Biochemist: The target is L-seryl-tRNA(Sec) kinase isoform 2 from Neopterygii, with this sequence: MAAEEAAGVRRAPACLCVLCGLPATGKSTLARAVLCPAAQLGWRAAVVPYDELIPGQAFQTRAAEDGTRLQAMQTEWKLHRQAVLQGIDLFLKTPDVSAEQRSSCQIDGAAWERCIHLLLQQPGASDPSPSDRAPLVFLLDDNFYYPSMRYEVYQLARKYSLGFCQVYLHCDLESCISRNQSRPEPVPTEVIQEMVKRLEPPDPQRNSWEAQSISLNTADGSSKCDIQRVTELISSALRNPLSPVEDNTEQKVCQPPPLTPKSVSIRF

The starting nanobody, numbered sequentially along its chain, is: QVQLQESGGGLVQAGGSLRLSCAASGSISNLNFITWYRQAPGKQREWVATMYGSGGKFYASSVEGRFTLSRDNAKNTVYLQMNSLKPEDTAVYYCNLLRNLAFYWGQGTQVTVSS

Co-folded model of the target and the binder:
Amino acid sequence: MAAEEAAGVRRAPACLCVLCGLPATGKSTLARAVLCPAAQLGWRAAVVPYDELIPGQAFQTRAAEDGTRLQAMQTEWKLHRQAVLQGIDLFLKTPDVSAEQRSSCQIDGAAWERCIHLLLQQPGASDPSPSDRAPLVFLLDDNFYYPSMRYEVYQLARKYSLGFCQVYLHCDLESCISRNQSRPEPVPTEVIQEMVKRLEPPDPQRNSWEAQSISLNTADGSSKCDIQRVTELISSALRNPLSPVEDNTEQKVCQPPPLTPKSVSIRF
Amino acid sequence: QVQLQESGGGLVQAGGSLRLSCAASGSISNLNFITWYRQAPGKQREWVATMYGSGGKFYASSVEGRFTLSRDNAKNTVYLQMNSLKPEDTAVYYCNLLRNLAFYWGQGTQVTVSS
Repeated sequence: MAAEEAAGVRRAPACLCVLCGLPATGKSTLARAVLCPAAQLGWRAAVVPYDELIPGQAFQTRAAEDGTRLQAMQTEWKLHRQAVLQGIDLFLKTPDVSAEQRSSCQIDGAAWERCIHLLLQQPGASDPSPSDRAPLVFLLDDNFYYPSMRYEVYQLARKYSLGFCQVYLHCDLESCISRNQSRPEPVPTEVIQEMVKRLEPPDPQRNSWEAQSISLNTADGSSKCDIQRVTELISSALRNPLSPVEDNTEQKVCQPPPLTPKSVSIRF
Repeated sequence: QVQLQESGGGLVQAGGSLRLSCAASGSISNLNFITWYRQAPGKQREWVATMYGSGGKFYASSVEGRFTLSRDNAKNTVYLQMNSLKPEDTAVYYCNLLRNLAFYWGQGTQVTVSS
């Protein structure tokens, strides 16, 4: 009975793909460029734009401009990032959208509905079928500087047996600063320089849970080859979903290093 | 197990109206995400409209202003009111529900608009 019902209704594969990198490395541009190829592969893909979902996008810019206030604003920013993951968590359960909306008061509800609308607008590549398993792909568009930030996404992916992968976008500092100054709302140069000091890129050698990671140099923008590398990474993650694992690995990864602030601590 | 049933299709002359229904059964007490798609013979399936639990409604540009979503939560039913129908609207219309990463489809209901 239970085995037959499980075999008759199967969950679609899904993947959480983390984008990591400094401001102005082209994360949002790459994420959007992946959407058309994703649709051609029969995926339902959406960009989860943290800067649109977290109220007061200038809040992040102001915090980065004033180092003496960074810690208080980083605590509030952490709560908003957790609210984005709670929104994804509730979507994956889907038992009560009204509860999701109440809990998402910490994120922009209109932006959230727009994100989900784009996901559901895509019919997948398969013919209509009771067993439609067109994959779902979430491209998480934020900076994700620290392993702890990426680990939160990894834990969510584990909870639901999803694929997990990461794309690290980098370019030389001069290119980042130059590209940033051409943006409609540039981040102050001093903020970018401070972020370089704090960035801890994905490191599969130190963190086995980061094994599904690639690095892209985006100094000259993202190429067709880069987009293909991302879709191949996501395909691999979809084929290799995480499994819920008891606490042994989590004990070692979840223990944050002791913080000895020299000027500003941004560890949560 | 969720079952979806479309109804309300039929033959209508251009300029006419039909109301499609998508009724959910089984253990679903609330409709979270109901999406209408349509497929004309020999063409790819296309998105028509989506109803969200928040009350948000989104429409394809080809139907906006002519089609209207509504729902009856007590009956677990979403409606697609189709006005000012054109021959180009001729298709099999399917409703779809996403729940727990599983996609559920109805059997479809035929809409035929004669000129």

Structural biologist: All structures and outcomes here come from computing and comparing models, not from measurement.

Biochemist: Is the binder mutation G56S a gain, a loss or neutral for binding?

Structural biologist: Neutral, as predicted. This CDR2 glycine only grazes target E113, whereas serine hydrogen-bonds to it. The extra bond brings no clear benefit, so the starting design remains the incumbent.

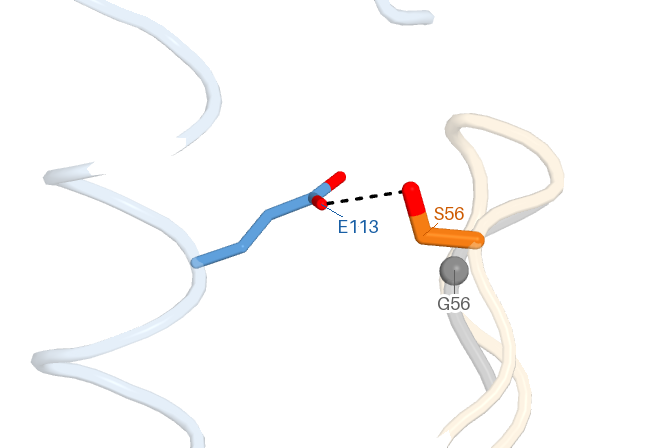
G56S beside target E113, with the old residue gray, the new one orange and the target blue. Each close-up shows one of several predicted models, with close polar atoms joined by dashes; the text goes by what most predictions agree on, which may be fewer bonds.

Biochemist: Do F33Y, K57T, F58Y and A102V together reduce affinity?

Structural biologist: No, predicted affinity rises, making this mutant the incumbent. In CDR1, Y33 still rests against target I116 and L120 but exchanges F91 for P95. In CDR2, Y58 stays on target H117 and adds a hydrogen bond to E113, while position 57 has no lasting contact either way. In CDR3, the larger V102 packs against target V9 and R11, which alanine only brushed. No single mutation can take the credit.

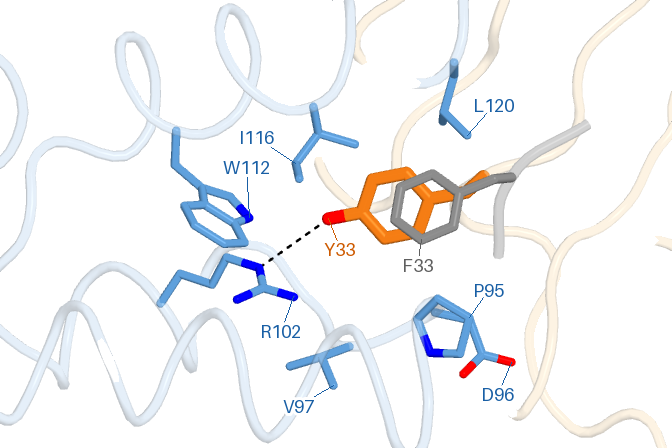
F33Y among target P95, I116 and L120.

Biochemist: Does Y52F tend to improve binding or spoil it?

Structural biologist: It is predicted to improve it, and joins the incumbent. This CDR2 ring loses its hydrogen bonds to target H117 but still lies against E113, I116 and H117. Binder Y58 gains packing with target E113, while binder W47 leaves target H117. I infer that this helix face suits a plain ring, perhaps because a hydroxyl must shed water to sit there.

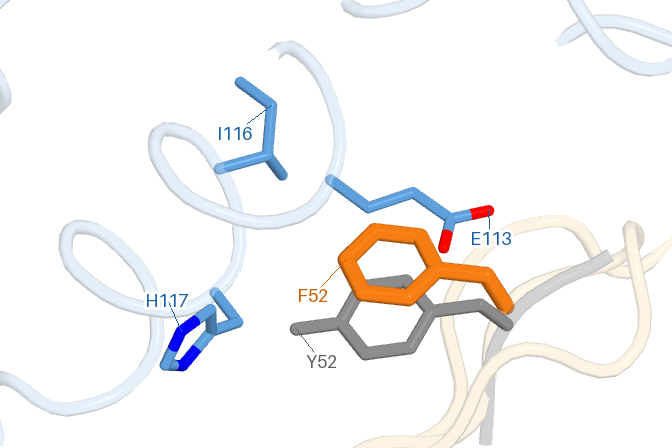
Y52F against target E113, I116 and H117.

Biochemist: Evaluate N32I, F52Y, N100Y and F103N together: better binder, worse or equivalent?

Structural biologist: Far worse in the prediction, with no reliable placement, so the incumbent stays. There, binder N32 hydrogen-bonds to the backbone of target P95, and binder N100 skims a target loop. Binder F103 lies against target A12, R44, D132 and L136. Losing that ring or restoring the hydroxyl at 52 could hurt, but the four effects cannot be separated.

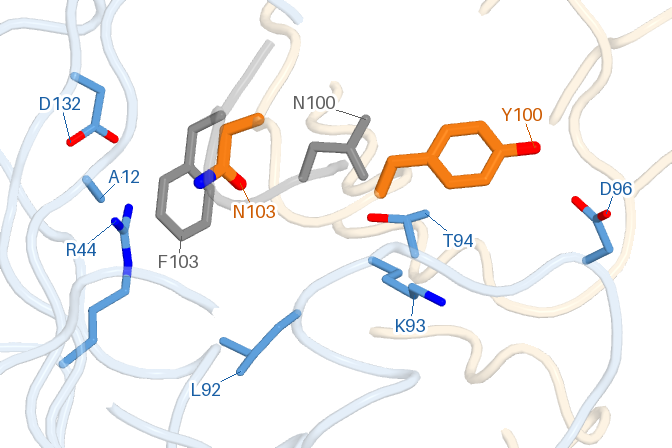
F103N and N100Y laid onto the incumbent's pose, near target A12, R44, L92 and T94.

Biochemist: How would you label Y33E: gain, loss or neutral?

Structural biologist: A large predicted loss, and it is dropped. Binder Y33 sits on a hydrophobic patch formed by target F91, I116 and L120. The mutant has no trustworthy bound arrangement, but glutamate presumably sacrifices the ring's packing and brings a charge to a greasy surface.

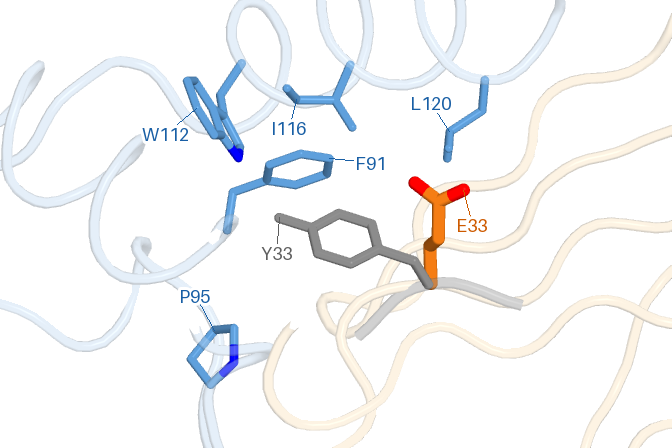
Y33E laid onto the incumbent's pose, near target F91, I116 and L120.

Biochemist: Does combining S54Q, L98P, L101G and Y104R lower affinity?

Structural biologist: Yes, predicted affinity falls sharply, and the incumbent stands. Binder S54 normally hydrogen-bonds to target E113, while binder Y104 makes only glancing contact. The CDR3 leucines supply packing, L98 against target F91 and L101 against target R11 and L92. Binder L101 also shares a backbone hydrogen bond with target A12. Proline and glycine could remove packing and disturb the loop, though the mutant's placement is too uncertain to tell.

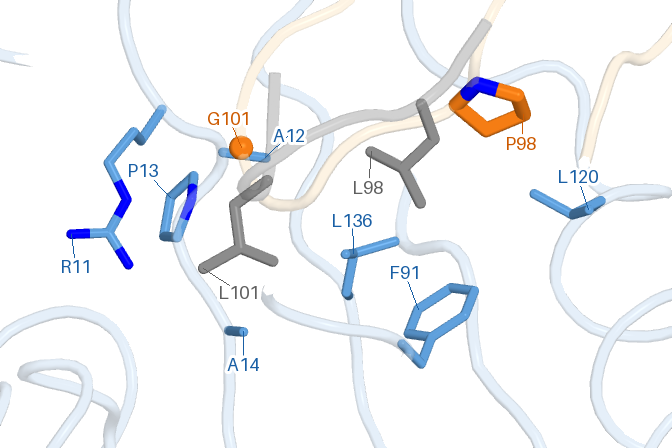
L101G and L98P laid onto the incumbent's pose, near target R11, A12 and F91.

Biochemist: Do I28V, G56S, R99Q and N100G help binding or harm it?

Structural biologist: They are predicted to help, and all four enter the incumbent. Binder S56 hydrogen-bonds to target E113, and position 28 in CDR1 still lacks steady contact. In CDR3, Q99 only grazes target T94, where arginine packed, and G100 remains peripheral. Framework R45 gains a salt bridge to target D132 as binder F103 leaves that residue. G56S alone was neutral earlier, so the benefit may depend on the other mutations.

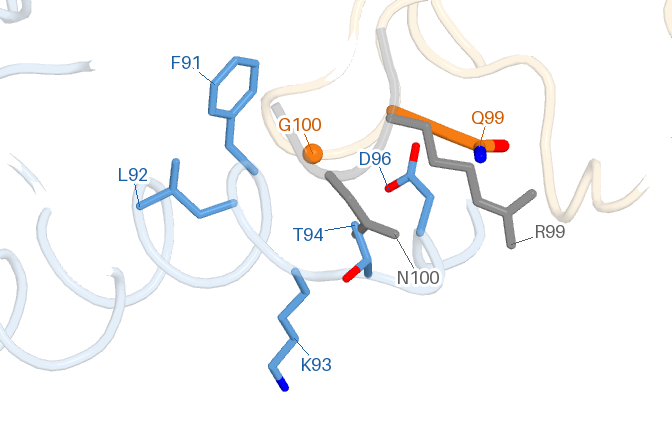
N100G and R99Q near target L92, K93, T94 and D96.

Biochemist: Is the S54R mutant a better binder, worse or equivalent?

Structural biologist: Equivalent, by prediction, so it is not kept. In CDR2, serine's hydrogen bond to target E113 becomes a salt bridge with packing, but binder R45 loses its bridge to target D132. The two changes may offset each other.

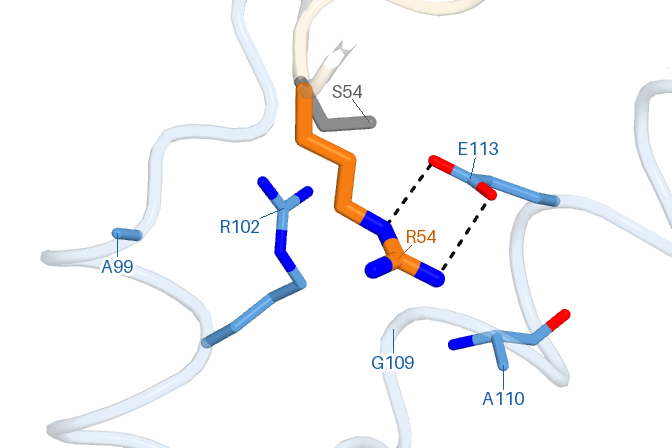
S54R near target A110 and E113.

Biochemist: Gain, loss or neutral for Y58L?

Structural biologist: Neutral in the model, and the incumbent keeps tyrosine. Leucine leans on target H117 just as the ring does, and binder L98 picks up target L120. Position 58 apparently need not be aromatic.

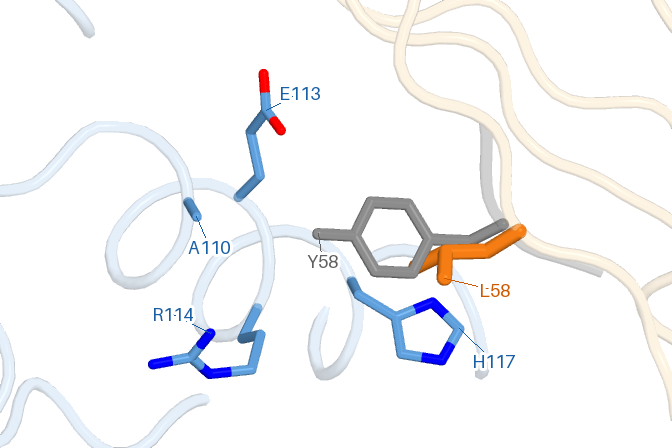
Y58L near target E113, R114 and H117.

Biochemist: Does S29R weaken affinity?

Structural biologist: No, predicted affinity seems steady, and the incumbent is unchanged. This CDR1 serine touches target P95 and hydrogen-bonds to the backbone of D96. Arginine keeps only the packing, suggesting that the bond is dispensable.

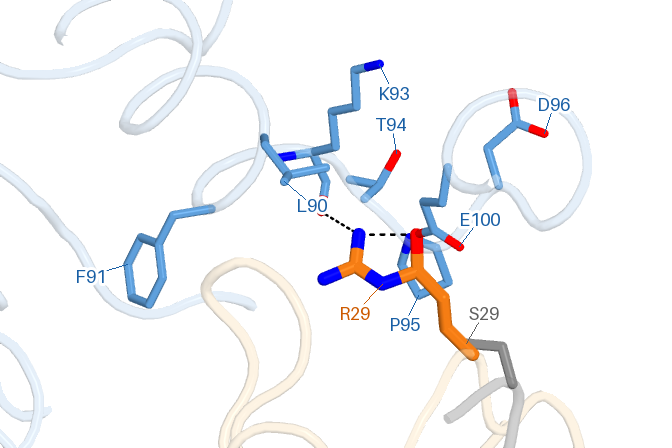
S29R beside target P95 and D96.

Biochemist: Would F103L improve binding or spoil it?

Structural biologist: It is expected to do neither, so phenylalanine stays. The ring nestles against target A12, R44 and L136, whereas leucine makes only faint contacts nearby. The contacts do not explain why this is tolerated.

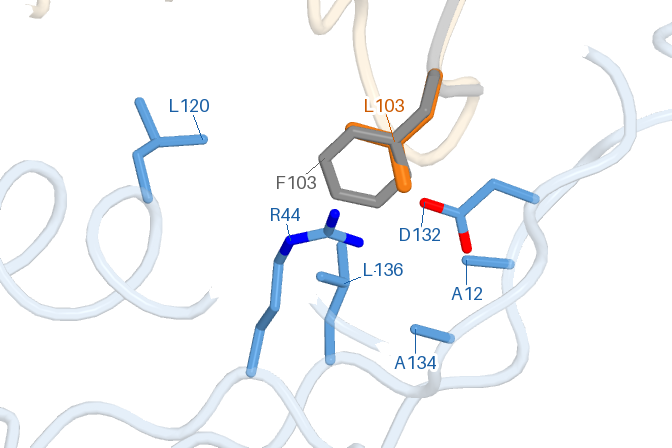
F103L among target A12, R44, D132 and L136.

Biochemist: Evaluate Y104M: better, worse or equivalent?

Structural biologist: Equivalent in computed binding, and not carried forward. This CDR3 tyrosine rests on target V9, while methionine finds no lasting partner. The bridge from binder R45 to target D132 also disappears, so neither contact looks essential.

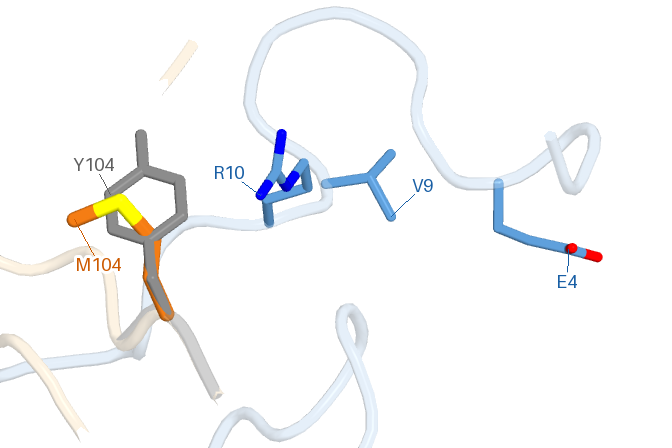
Y104M near target E4, V9 and R10.

Biochemist: Label the mutant with G53D, S54D, Y58F and G100Q: gain, loss or neutral?

Structural biologist: A large predicted loss, with no dependable docked structure, so the incumbent holds. Binder G53 has no steady contact and G100 very little, while S54 bonds to target E113 and binder Y58 covers target H117. Two aspartates near that glutamate could be repelled, which would fit the tolerance of serine and arginine at 54, but the other mutations may contribute.

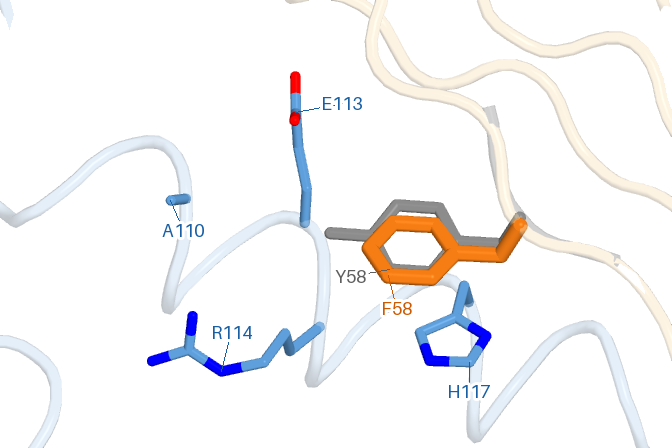
Y58F laid onto the incumbent's pose, near target E113 and H117.

Biochemist: Do N32Y, Y33F, F52Y and T57K reduce affinity?

Structural biologist: Yes, modelled affinity drops steeply, and the mutant is set aside. Binder position 32 loses its hydrogen bonds to target D96 and the V97 backbone. Binder F33 keeps its packing and adds target L120, but cannot hydrogen-bond to target R102. Binder Y52 adds hydrogen bonds to target E113 and H117, and position 57 remains unengaged. In the framework, Y37 gains a bond to target R44 and W105 loses packing with target D132. The lost CDR1 bonds are plausible culprits, though none is isolated.

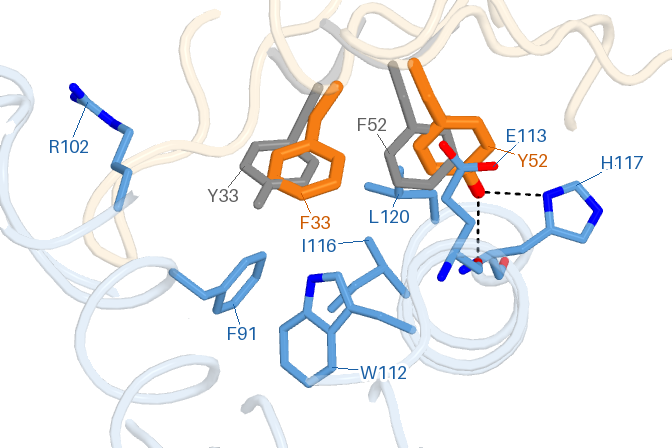
F52Y and Y33F among target F91, R102, E113, I116 and H117.

Biochemist: Which design is best overall?

Structural biologist: The incumbent carrying I28V, F33Y, Y52F, G56S, K57T, F58Y, R99Q, N100G and A102V, predicted to bind far better than the start: QVQLQESGGGLVQAGGSLRLSCAASGSVSNLNYITWYRQAPGKQREWVATMFGSGSTYYASSVEGRFTLSRDNAKNTVYLQMNSLKPEDTAVYYCNLLQGLVFYWGQGTQVTVSS

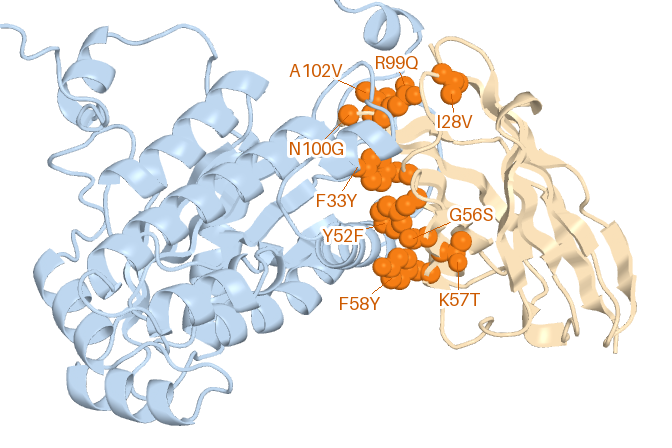
The final complex, with the target pale blue, the binder pale orange and the mutated side chains as orange spheres.

Biochemist: What does this target want from a binder?

Structural biologist: The predictions favor rings at binder positions 33 and 52, covering target F91, I116 and H117. Single mutations give the clearest evidence: tyrosine far outperforms glutamate at 33, and phenylalanine beats tyrosine at 52.

The favored design also offers hydrogen-bond donors at 54 and 56 to target E113, asparagine at 32 to the target's D96 loop, and leucines at 98 and 101 to target F91 and L92, although their individual value is less certain. Framework Y37, R45, W47, Y94 and W105 extend the interface but are untested. Leucine can replace the rings at 58 or 103, arginine is tolerated at 29 or 54, and methionine at 104.

The predictions argue against glutamate at 33 and, more tentatively, against acids near target E113, bulky replacements at 32 and stripping CDR3 of hydrophobic side chains. They do not reliably reward an extra hydrogen bond or salt bridge.